Redesigning a minibinder for ribonuclease VapC

The target is ribonuclease VapC from Holophagaceae.

Target sequence: MRSVDASLLVAALAGGPGGAAAEAFIRTEGPVWISQVVLAEAVRVLEGGYGRTRDQLGLALERLLDNRDLVVDEPGSARAALALYRQGLDFEDALALETARRAGHLPMATLRTALGGVAGAFIPGA

Starting minibinder: SFDFSPEDFNFDDEDFDKSVDKLFDAMDSPFLPESGMPELLKLVRRNFDRLTPEQQAKVQEYADAWGFELRPR

Co-folded model of the target and the binder:
Amino acid sequence: MRSVDASLLVAALAGGPGGAAAEAFIRTEGPVWISQVVLAEAVRVLEGGYGRTRDQLGLALERLLDNRDLVVDEPGSARAALALYRQGLDFEDALALETARRAGHLPMATLRTALGGVAGAFIPGA
Amino acid sequence: SFDFSPEDFNFDDEDFDKSVDKLFDAMDSPFLPESGMPELLKLVRRNFDRLTPEQQAKVQEYADAWGFELRPR
Repeated sequence: MRSVDASLLVAALAGGPGGAAAEAFIRTEGPVWISQVVLAEAVRVLEGGYGRTRDQLGLALERLLDNRDLVVDEPGSARAALALYRQGLDFEDALALETARRAGHLPMATLRTALGGVAGAFIPGA
Repeated sequence: SFDFSPEDFNFDDEDFDKSVDKLFDAMDSPFLPESGMPELLKLVRRNFDRLTPEQQAKVQEYADAWGFELRPR
């Protein structure tokens, strides 16, 4: 099973230049594997570079996780992170927390106020 | 691909079920471009009352995400 980087994944999800070729690659040469680092980078680029909203990305990530051609590393953790993302948490924070939960390494210490308010995380000295 | 055309979705009475199937296949694809969603929602709005409650709920979620009003005044 081949993997893809964030540039190919973003092109396929956003469209624009190279999007048709990226989509065709995934459909014809897939399934493809997506690391959590690549997934987090793709979300960051789609939010910041393409102006996608949390609601739009929440729906797009739901479709990504349900698609048979796109295999995300640790899909249970990714789906749990998506749920936290849809509730307002940054996706990278949600993914970090849920991967630590799966690995048995909670609670997570953080200096990020929003993450520190989520069950399983805390702000030291608070 | 980006090639999204309203002509691909025919909501006349004789082809309604086929058009609805195509619509929900497109909405389930991770590759549907953001620029195509408003046109797809316009087609759905004209036929919203003919959808099942489950289909209406799914379309409403997309409409909310795009700030699109499905129920005309």

All structures and binding effects here are predicted rather than measured, and they could be mistaken.

Problem. Binder Glu34, in helix 2, forms a salt bridge with target Arg52 and a hydrogen bond to Gln56. Binder Glu61, in helix 3, packs on target Leu59 and pairs with Arg86. Do Glu34Trp and Glu61Phe impair predicted binding?

Solution. Yes, predicted binding is impaired, and the mutant finds no reliable position on the target. Aromatic rings cannot replace the negative charges that face those arginines, which may explain the loss. The starting design remains the incumbent.

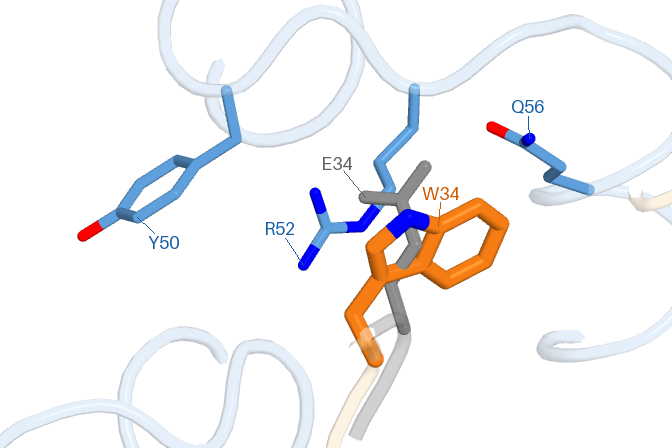
Glu34Trp near Tyr50, Arg52 and Gln56, with the old side chain gray, the new one orange and target residues blue. Only one of the repeated predictions is pictured each time, with dashes for its possible hydrogen bonds; some don't hold up in repeat predictions, and the text doesn't count them.

Problem. Binder Pro30 lies in a loop against target Arg63, Asn67 and Leu70. Is predicted binding gained or reduced with Pro30Trp plus Glu34Gly, at the partner of target Arg52?

Solution. Reduced, with the docking left uncertain. Tryptophan may be too bulky for proline's place, while glycine gives up the salt bridge and could loosen helix 2.

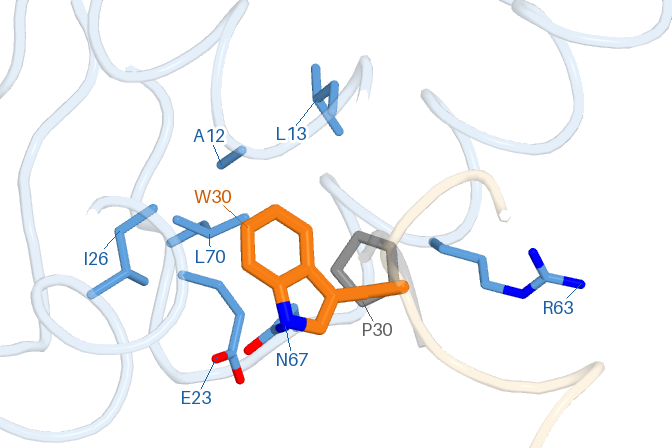
Pro30Trp with target Arg63, Asn67 and Leu70.

Problem. Binder Phe31, in the same loop, rests on target Ala12, Glu23 and Ile26. Determine whether a mutant with Phe31Ile and Glu34Lys retains, exceeds or falls short of the incumbent's predicted binding.

Solution. It falls short, and no dependable complex emerges. Isoleucine lacks the ring's broad face, and lysine puts a positive charge where the binder met target Arg52. Either could be responsible.

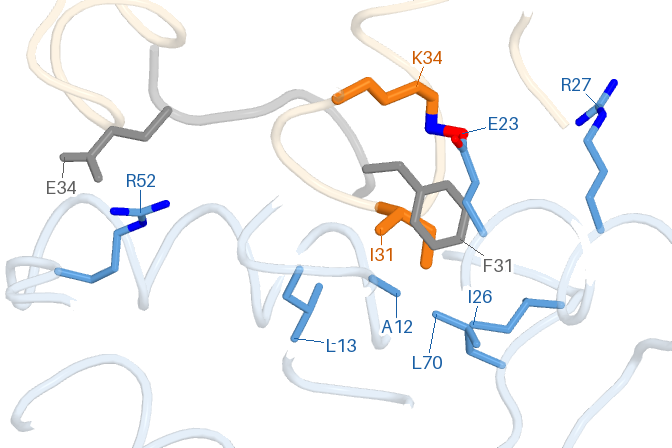
Phe31Ile and Glu34Lys with target Ala12, Glu23, Ile26 and Arg52.

Problem. Binder Ala65, in helix 3, sits against target Asp55 and Gln56. In what direction, if any, would Ala65Tyr, together with Pro30Thr in the contact loop, move predicted binding?

Solution. Downward, and the binder's placement becomes doubtful. A site that accommodates alanine's methyl group may have no room for tyrosine, and threonine lacks the ring that stiffens the loop.

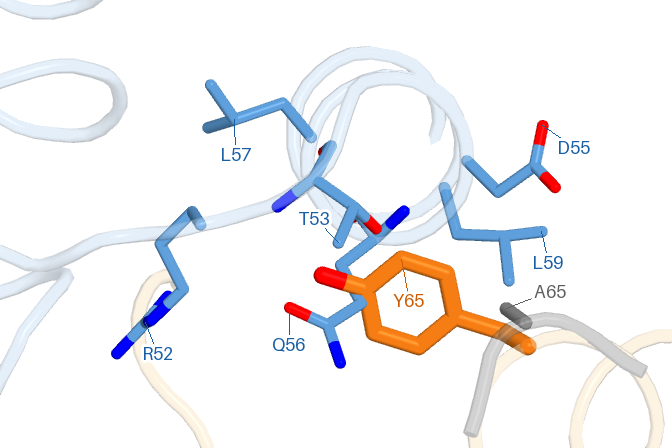
Ala65Tyr, laid onto the earlier design's pose, near target Asp55 and Gln56.

Problem. Binder Asp28, in helix 1, grazes target Arg63, and binder Trp66, in helix 3, packs on target Gln56. If Asp28Ile and Trp66Phe went in, would the modelled complex be more or less stable?

Solution. Less stable, with no clear binding arrangement. The smaller ring may cover Gln56 less well, and isoleucine offers no polar group to the nearby arginine.

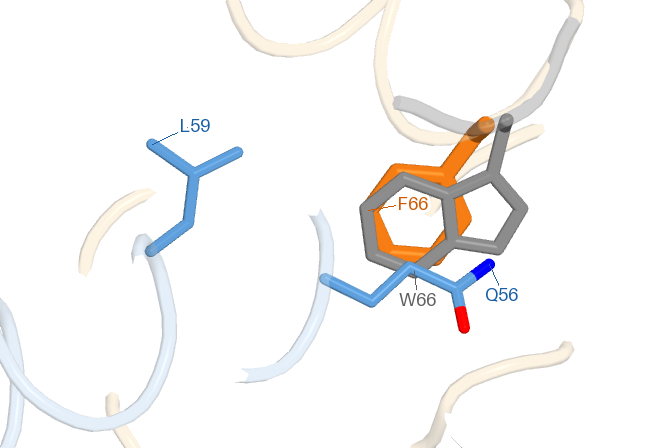
Trp66Phe beside target Gln56 and Leu59.

Problem. Binder Phe31 and Trp66 lay their rings on separate patches, around target Ile26 and Gln56 respectively. Do you think Phe31Asp and Trp66Ser push predicted affinity up or down?

Solution. Down, and the mutant does not settle convincingly. Both large packing surfaces are gone, and the aspartate would probably be repelled by target Glu23.

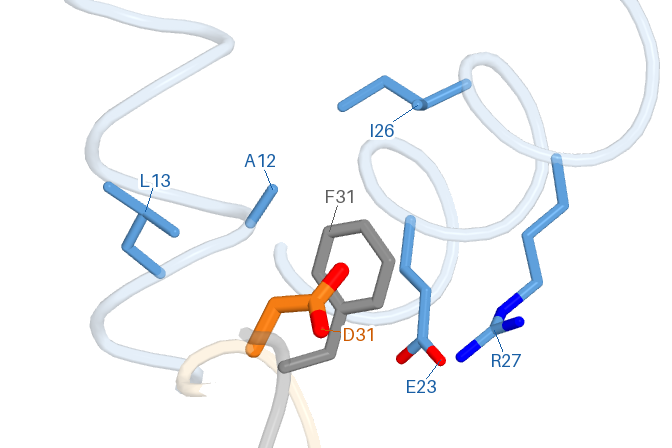
Phe31Asp, laid onto the earlier design's pose, near target Ala12, Glu23 and Ile26.

Problem. Binder Met27 and Asp28, both in helix 1, make only glancing contact with target Arg63. Do Met27Leu and Asp28Gln impair predicted binding?

Solution. No, they improve it, and this mutant becomes the incumbent. Both new residues still just brush Arg63. Elsewhere, binder Tyr62 now packs on that arginine and binder Lys58 forms a salt bridge with target Glu62, although binder Glu61 comes close to the same negative charge. Leucine and glutamine both favor helices, so they may help indirectly by steadying the approach to the contact loop.

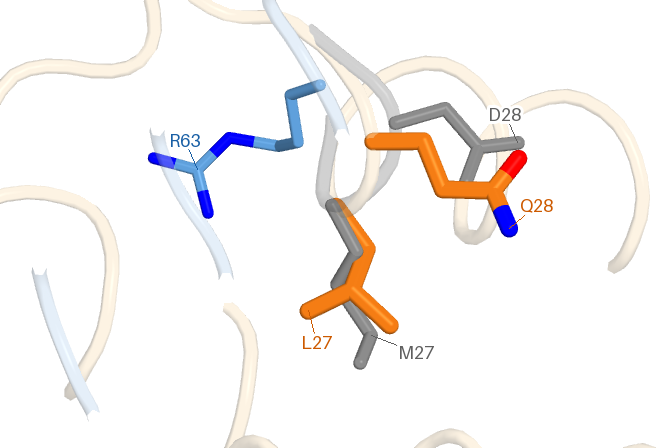
Met27Leu and Asp28Gln beside target Arg63.

Problem. In the new incumbent, binder Pro30 keeps its contacts around target Asn67, and binder Phe31 touches target Ala12, Glu23, Ile26 and Arg27. Is predicted binding gained or reduced with Pro30Gln and Phe31Lys?

Solution. Greatly reduced, with no trustworthy placement. Two flexible polar side chains replace two rings, probably dismantling the loop's hydrophobic anchor.

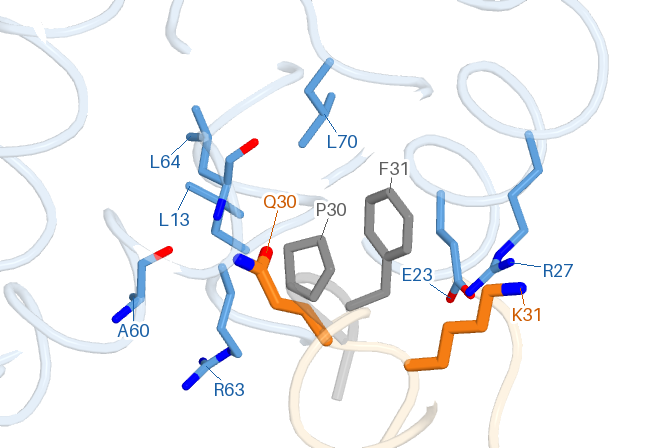
Pro30Gln and Phe31Lys, laid onto the earlier design's pose, near target Glu23, Arg27, Arg63 and Leu70.

Problem. Binder Glu61 now lies near the like-charged target Glu62, while binder Phe31 covers the patch around target Ile26. Determine whether the Phe31Ile, Glu61Gln mutant retains, exceeds or falls short of the incumbent's predicted binding.

Solution. It falls far short, and its docking is unresolved. Glutamine should ease the repulsion, but any such benefit appears outweighed. Phe31Ile has now lost with different partners, which casts suspicion on it without isolating it.

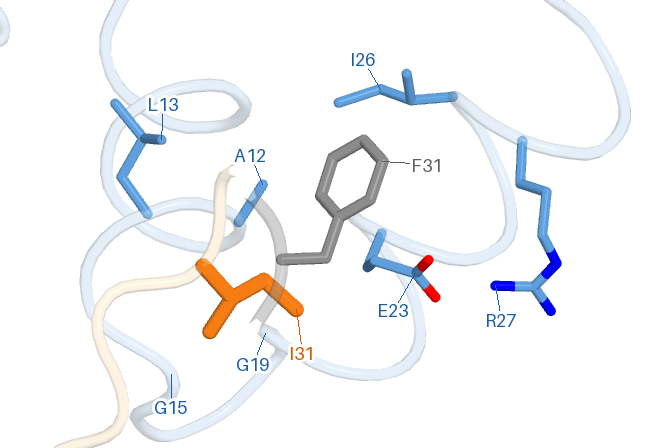
Phe31Ile with target Ala12, Glu23, Ile26 and Arg27.

Problem. Binder Glu34 still pairs with target Arg52, and binder Tyr62, in helix 3, packs on target Leu59 and Arg63. In what direction, if any, would Glu34Asp and Tyr62His move predicted binding?

Solution. Downward, without a credible bound position. Aspartate keeps the charge but may be too short to reach Arg52, and histidine may fit differently against Arg63.

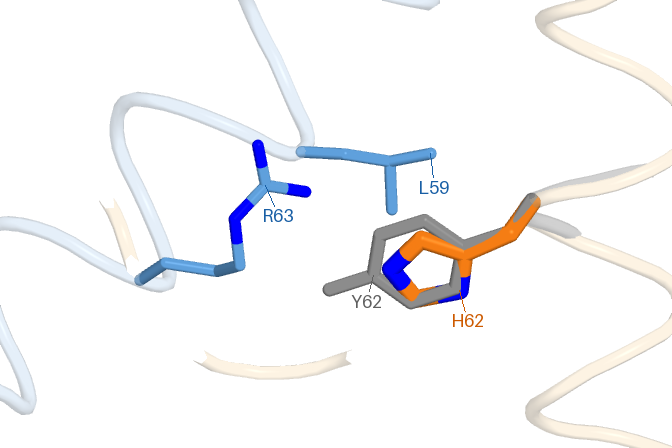
Tyr62His beside target Leu59 and Arg63.

Problem. Binder Ser1, at the chain's start, lightly touches target Glu23. If Ser1Asn went in with Tyr62Phe, at the contact with target Leu59 and Arg63, would the modelled complex be more or less stable?

Solution. Less stable, and the binder's position is uncertain. Phenylalanine keeps the ring but drops the hydroxyl, a possible partner for Arg63. Asparagine could also disturb the chain's tip.

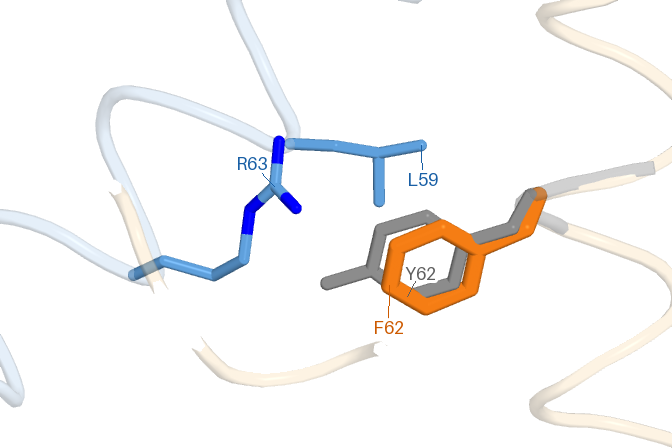
Tyr62Phe beside target Leu59 and Arg63.

Problem. In binder helix 2, Met37 skims target Arg63 and Leu43 has no lasting target contact. In your view, do Met37Leu and Leu43Tyr push predicted affinity up or down?

Solution. Down, with no well-defined complex. The contacts do not explain this, though the binder's own packing may be upset.

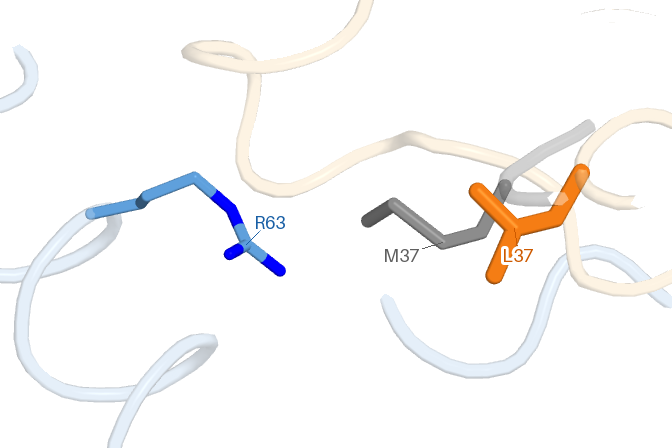
Met37Leu near target Arg63.

Problem. Binder Phe31 still lies on the patch around target Ile26, and binder Trp66 on target Gln56. Do Phe31Met and Trp66Leu impair predicted binding?

Solution. Yes, predicted binding is severely impaired, and no convincing fit is found. Both replacements are hydrophobic, so greasiness alone seems insufficient. Flat, broad rings may matter at one or both sites.

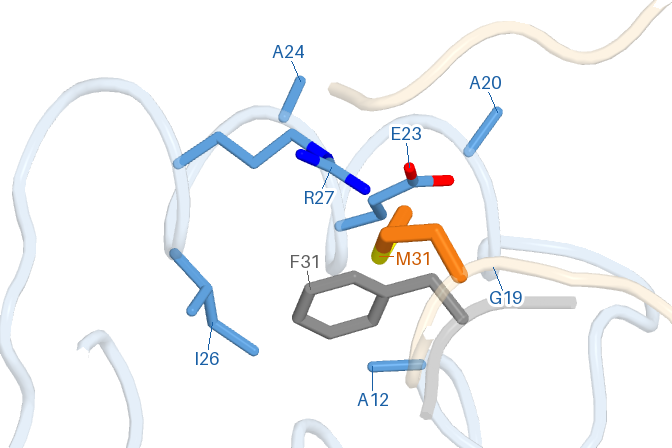
Phe31Met, laid onto the earlier design's pose, near target Ala12, Glu23, Ile26 and Arg27.

Problem. Take binder Phe31, against target Ile26, and binder Glu34, paired with target Arg52. Is predicted binding gained or reduced with Phe31Leu and Glu34Ile?

Solution. Sharply reduced, and the mutant cannot be placed with assurance. Leucine probably fills the ring's site poorly, and isoleucine cannot form a salt bridge.

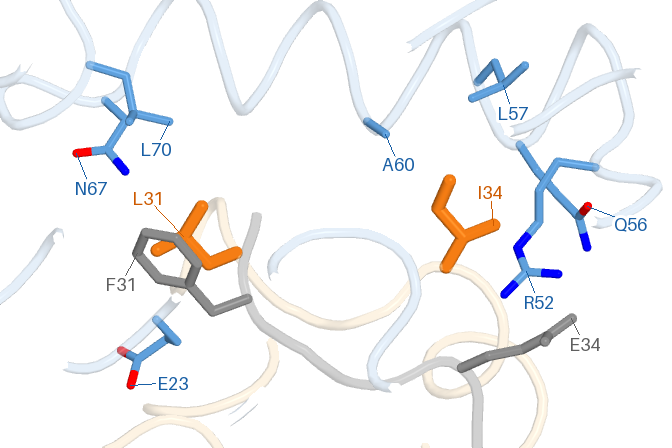
Phe31Leu and Glu34Ile with target Glu23, Arg52, Gln56 and Leu70.

Problem. In the binder's contact loop, Ser29 has a backbone hydrogen bond to target Arg63, while Pro33 makes no steady target contact. Determine whether the Ser29Leu, Pro33Asp mutant retains, exceeds or falls short of the incumbent's predicted binding.

Solution. It falls short, leaving the bound arrangement in doubt. A backbone bond needs no particular side chain, so the cause may be a change in the loop's shape.

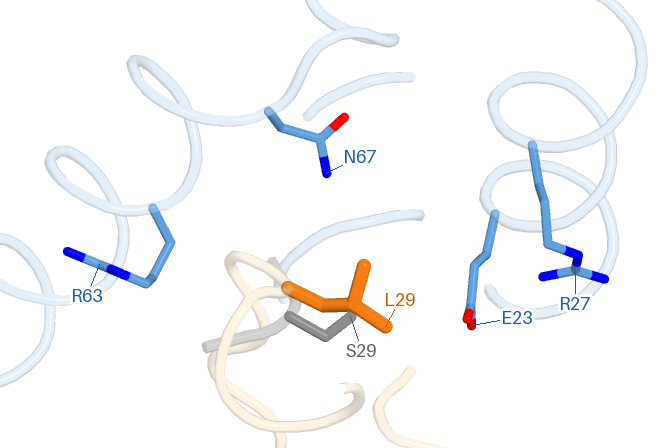
Ser29Leu near target Glu23, Arg27, Arg63 and Asn67.

Problem. Binder Phe9 and Pro33 lie in loops, and neither touches the target consistently. In what direction, if any, would Phe9Tyr and Pro33Ser move predicted binding?

Solution. Upward, and this mutant takes over as the incumbent. Neither new residue makes steady contact, but binder Ser1 gains a backbone-to-backbone hydrogen bond with target Ala12. The loops may have adjusted to seat the chain's tip, though neither replacement can be credited alone.

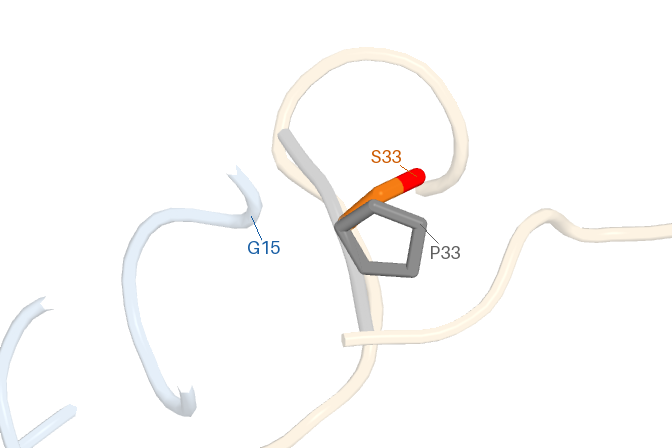
Pro33Ser near target Gly15.

Problem. Binder Ser29 now only brushes target Arg63, and binder Lys58, in helix 3, pairs with target Glu62. If Ser29His and Lys58Arg went in, would the modelled complex be more or less stable?

Solution. Much less stable. His29 makes a backbone hydrogen bond to target Arg63 and binder Glu61 packs on target Leu59, but Arg58 holds no steady contact. The lost salt bridge may matter, or position 29 may prefer a small residue, as the leucine mutant also suggests.

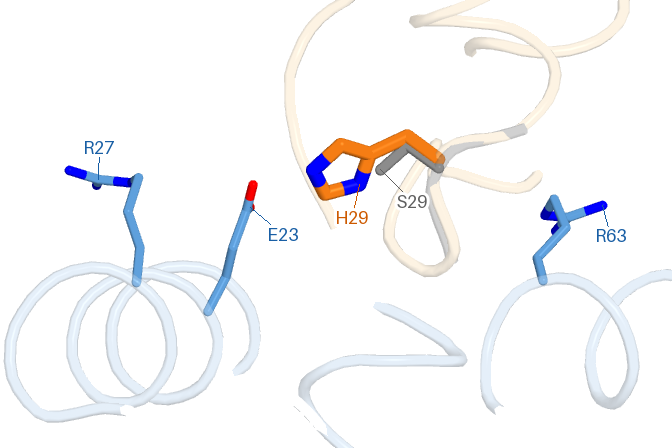
Ser29His near target Glu23, Arg27 and Arg63.

Problem. Binder Leu23, in helix 1, and Gly67, in the loop after helix 3, have no persistent target contact. Would you expect Leu23Trp and Gly67Asp to push affinity up or down?

Solution. Down, in the prediction. Neither new residue engages the target, although binder Glu61 packs on target Leu59. The contacts leave the loss unexplained, and strain within the binder is one possibility.

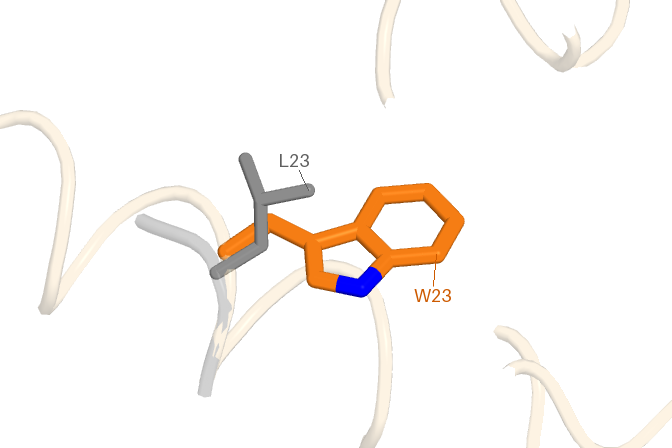
Leu23Trp, with no target residue close enough to be drawn.

Problem. Binder Pro38, in helix 2, has no steady target contact, and binder Tyr62 packs on target Leu59 and Arg63. Do Pro38Phe and Tyr62Ser impair predicted binding?

Solution. No, they improve it greatly, and the mutant becomes the incumbent. Phe38 stays out of steady contact, while Ser62 hydrogen-bonds to target Arg63. Binder Glu61 packs on target Leu59, Ala65 gains a backbone hydrogen bond to target Gln56, and Trp66 reaches target Arg52. In exchange, binder Ser1 loses a backbone bond to target Glu23, Pro30 leaves target Leu70, and Glu34 stops packing on target Arg52. Serine may let helix 3 settle closer while keeping a hydroxyl, a combination that histidine and phenylalanine do not offer. Phe38 could also contribute by reshaping helix 2.

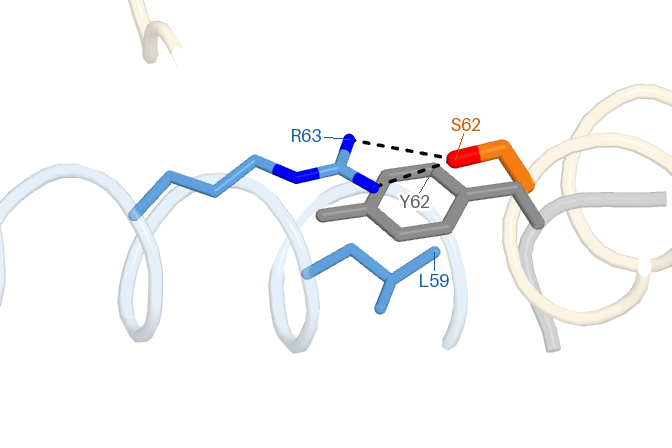
Tyr62Ser beside target Leu59 and Arg63.

This mutant is the best design overall, with a confidently modelled interface and far better predicted binding than the start. It carries Phe9Tyr, Met27Leu, Asp28Gln, Pro33Ser, Pro38Phe and Tyr62Ser.

Final sequence: SFDFSPEDYNFDDEDFDKSVDKLFDALQSPFLSESGMFELLKLVRRNFDRLTPEQQAKVQESADAWGFELRPR

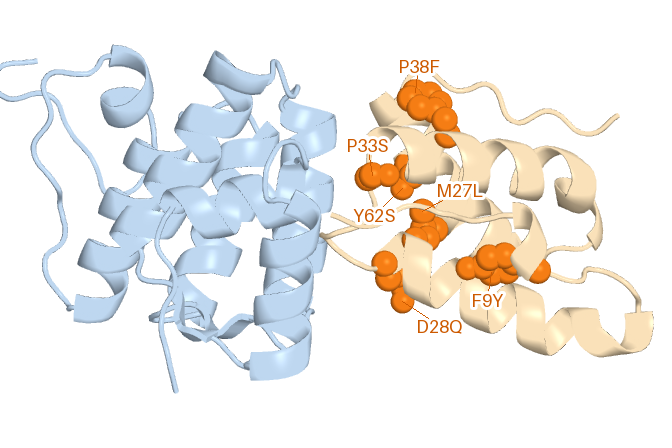
The final complex, with the target pale blue, the binder pale orange and side chains that differ from the start as orange spheres.

Because replacements came in pairs, the preferences at single positions are inferences. The predictions favor a loop anchor of binder Pro30, against target Arg63, Leu64 and Asn67, and Phe31, against target Ala12, Leu13, Glu23, Ile26 and Leu70. Every mutant that replaces either residue loses, even when the substitute is hydrophobic.

Along helix 3, they favor a small hydroxyl side chain at binder position 62 for target Arg63, a small Ala65 against target Asp55 and Gln56, and a broad Trp66 over target Arg52 and Gln56. Binder Glu61 packs on target Leu59, though its charge remains near target Glu62. Backbone hydrogen bonds from binder Ser1 to target Ala12 and Gly19, and from binder Leu27 to target Arg63, complete the interface.

The predictions discourage trading away the rings at binder positions 30, 31 and 66, or adding bulk at 29 and 65. Glu34 is also safest kept, since every mutant replacing it loses, although it is not among the final design's main contacts. Positions with little or no target contact deserve both exploration and care, because each improvement includes a change at one, and so do several losses.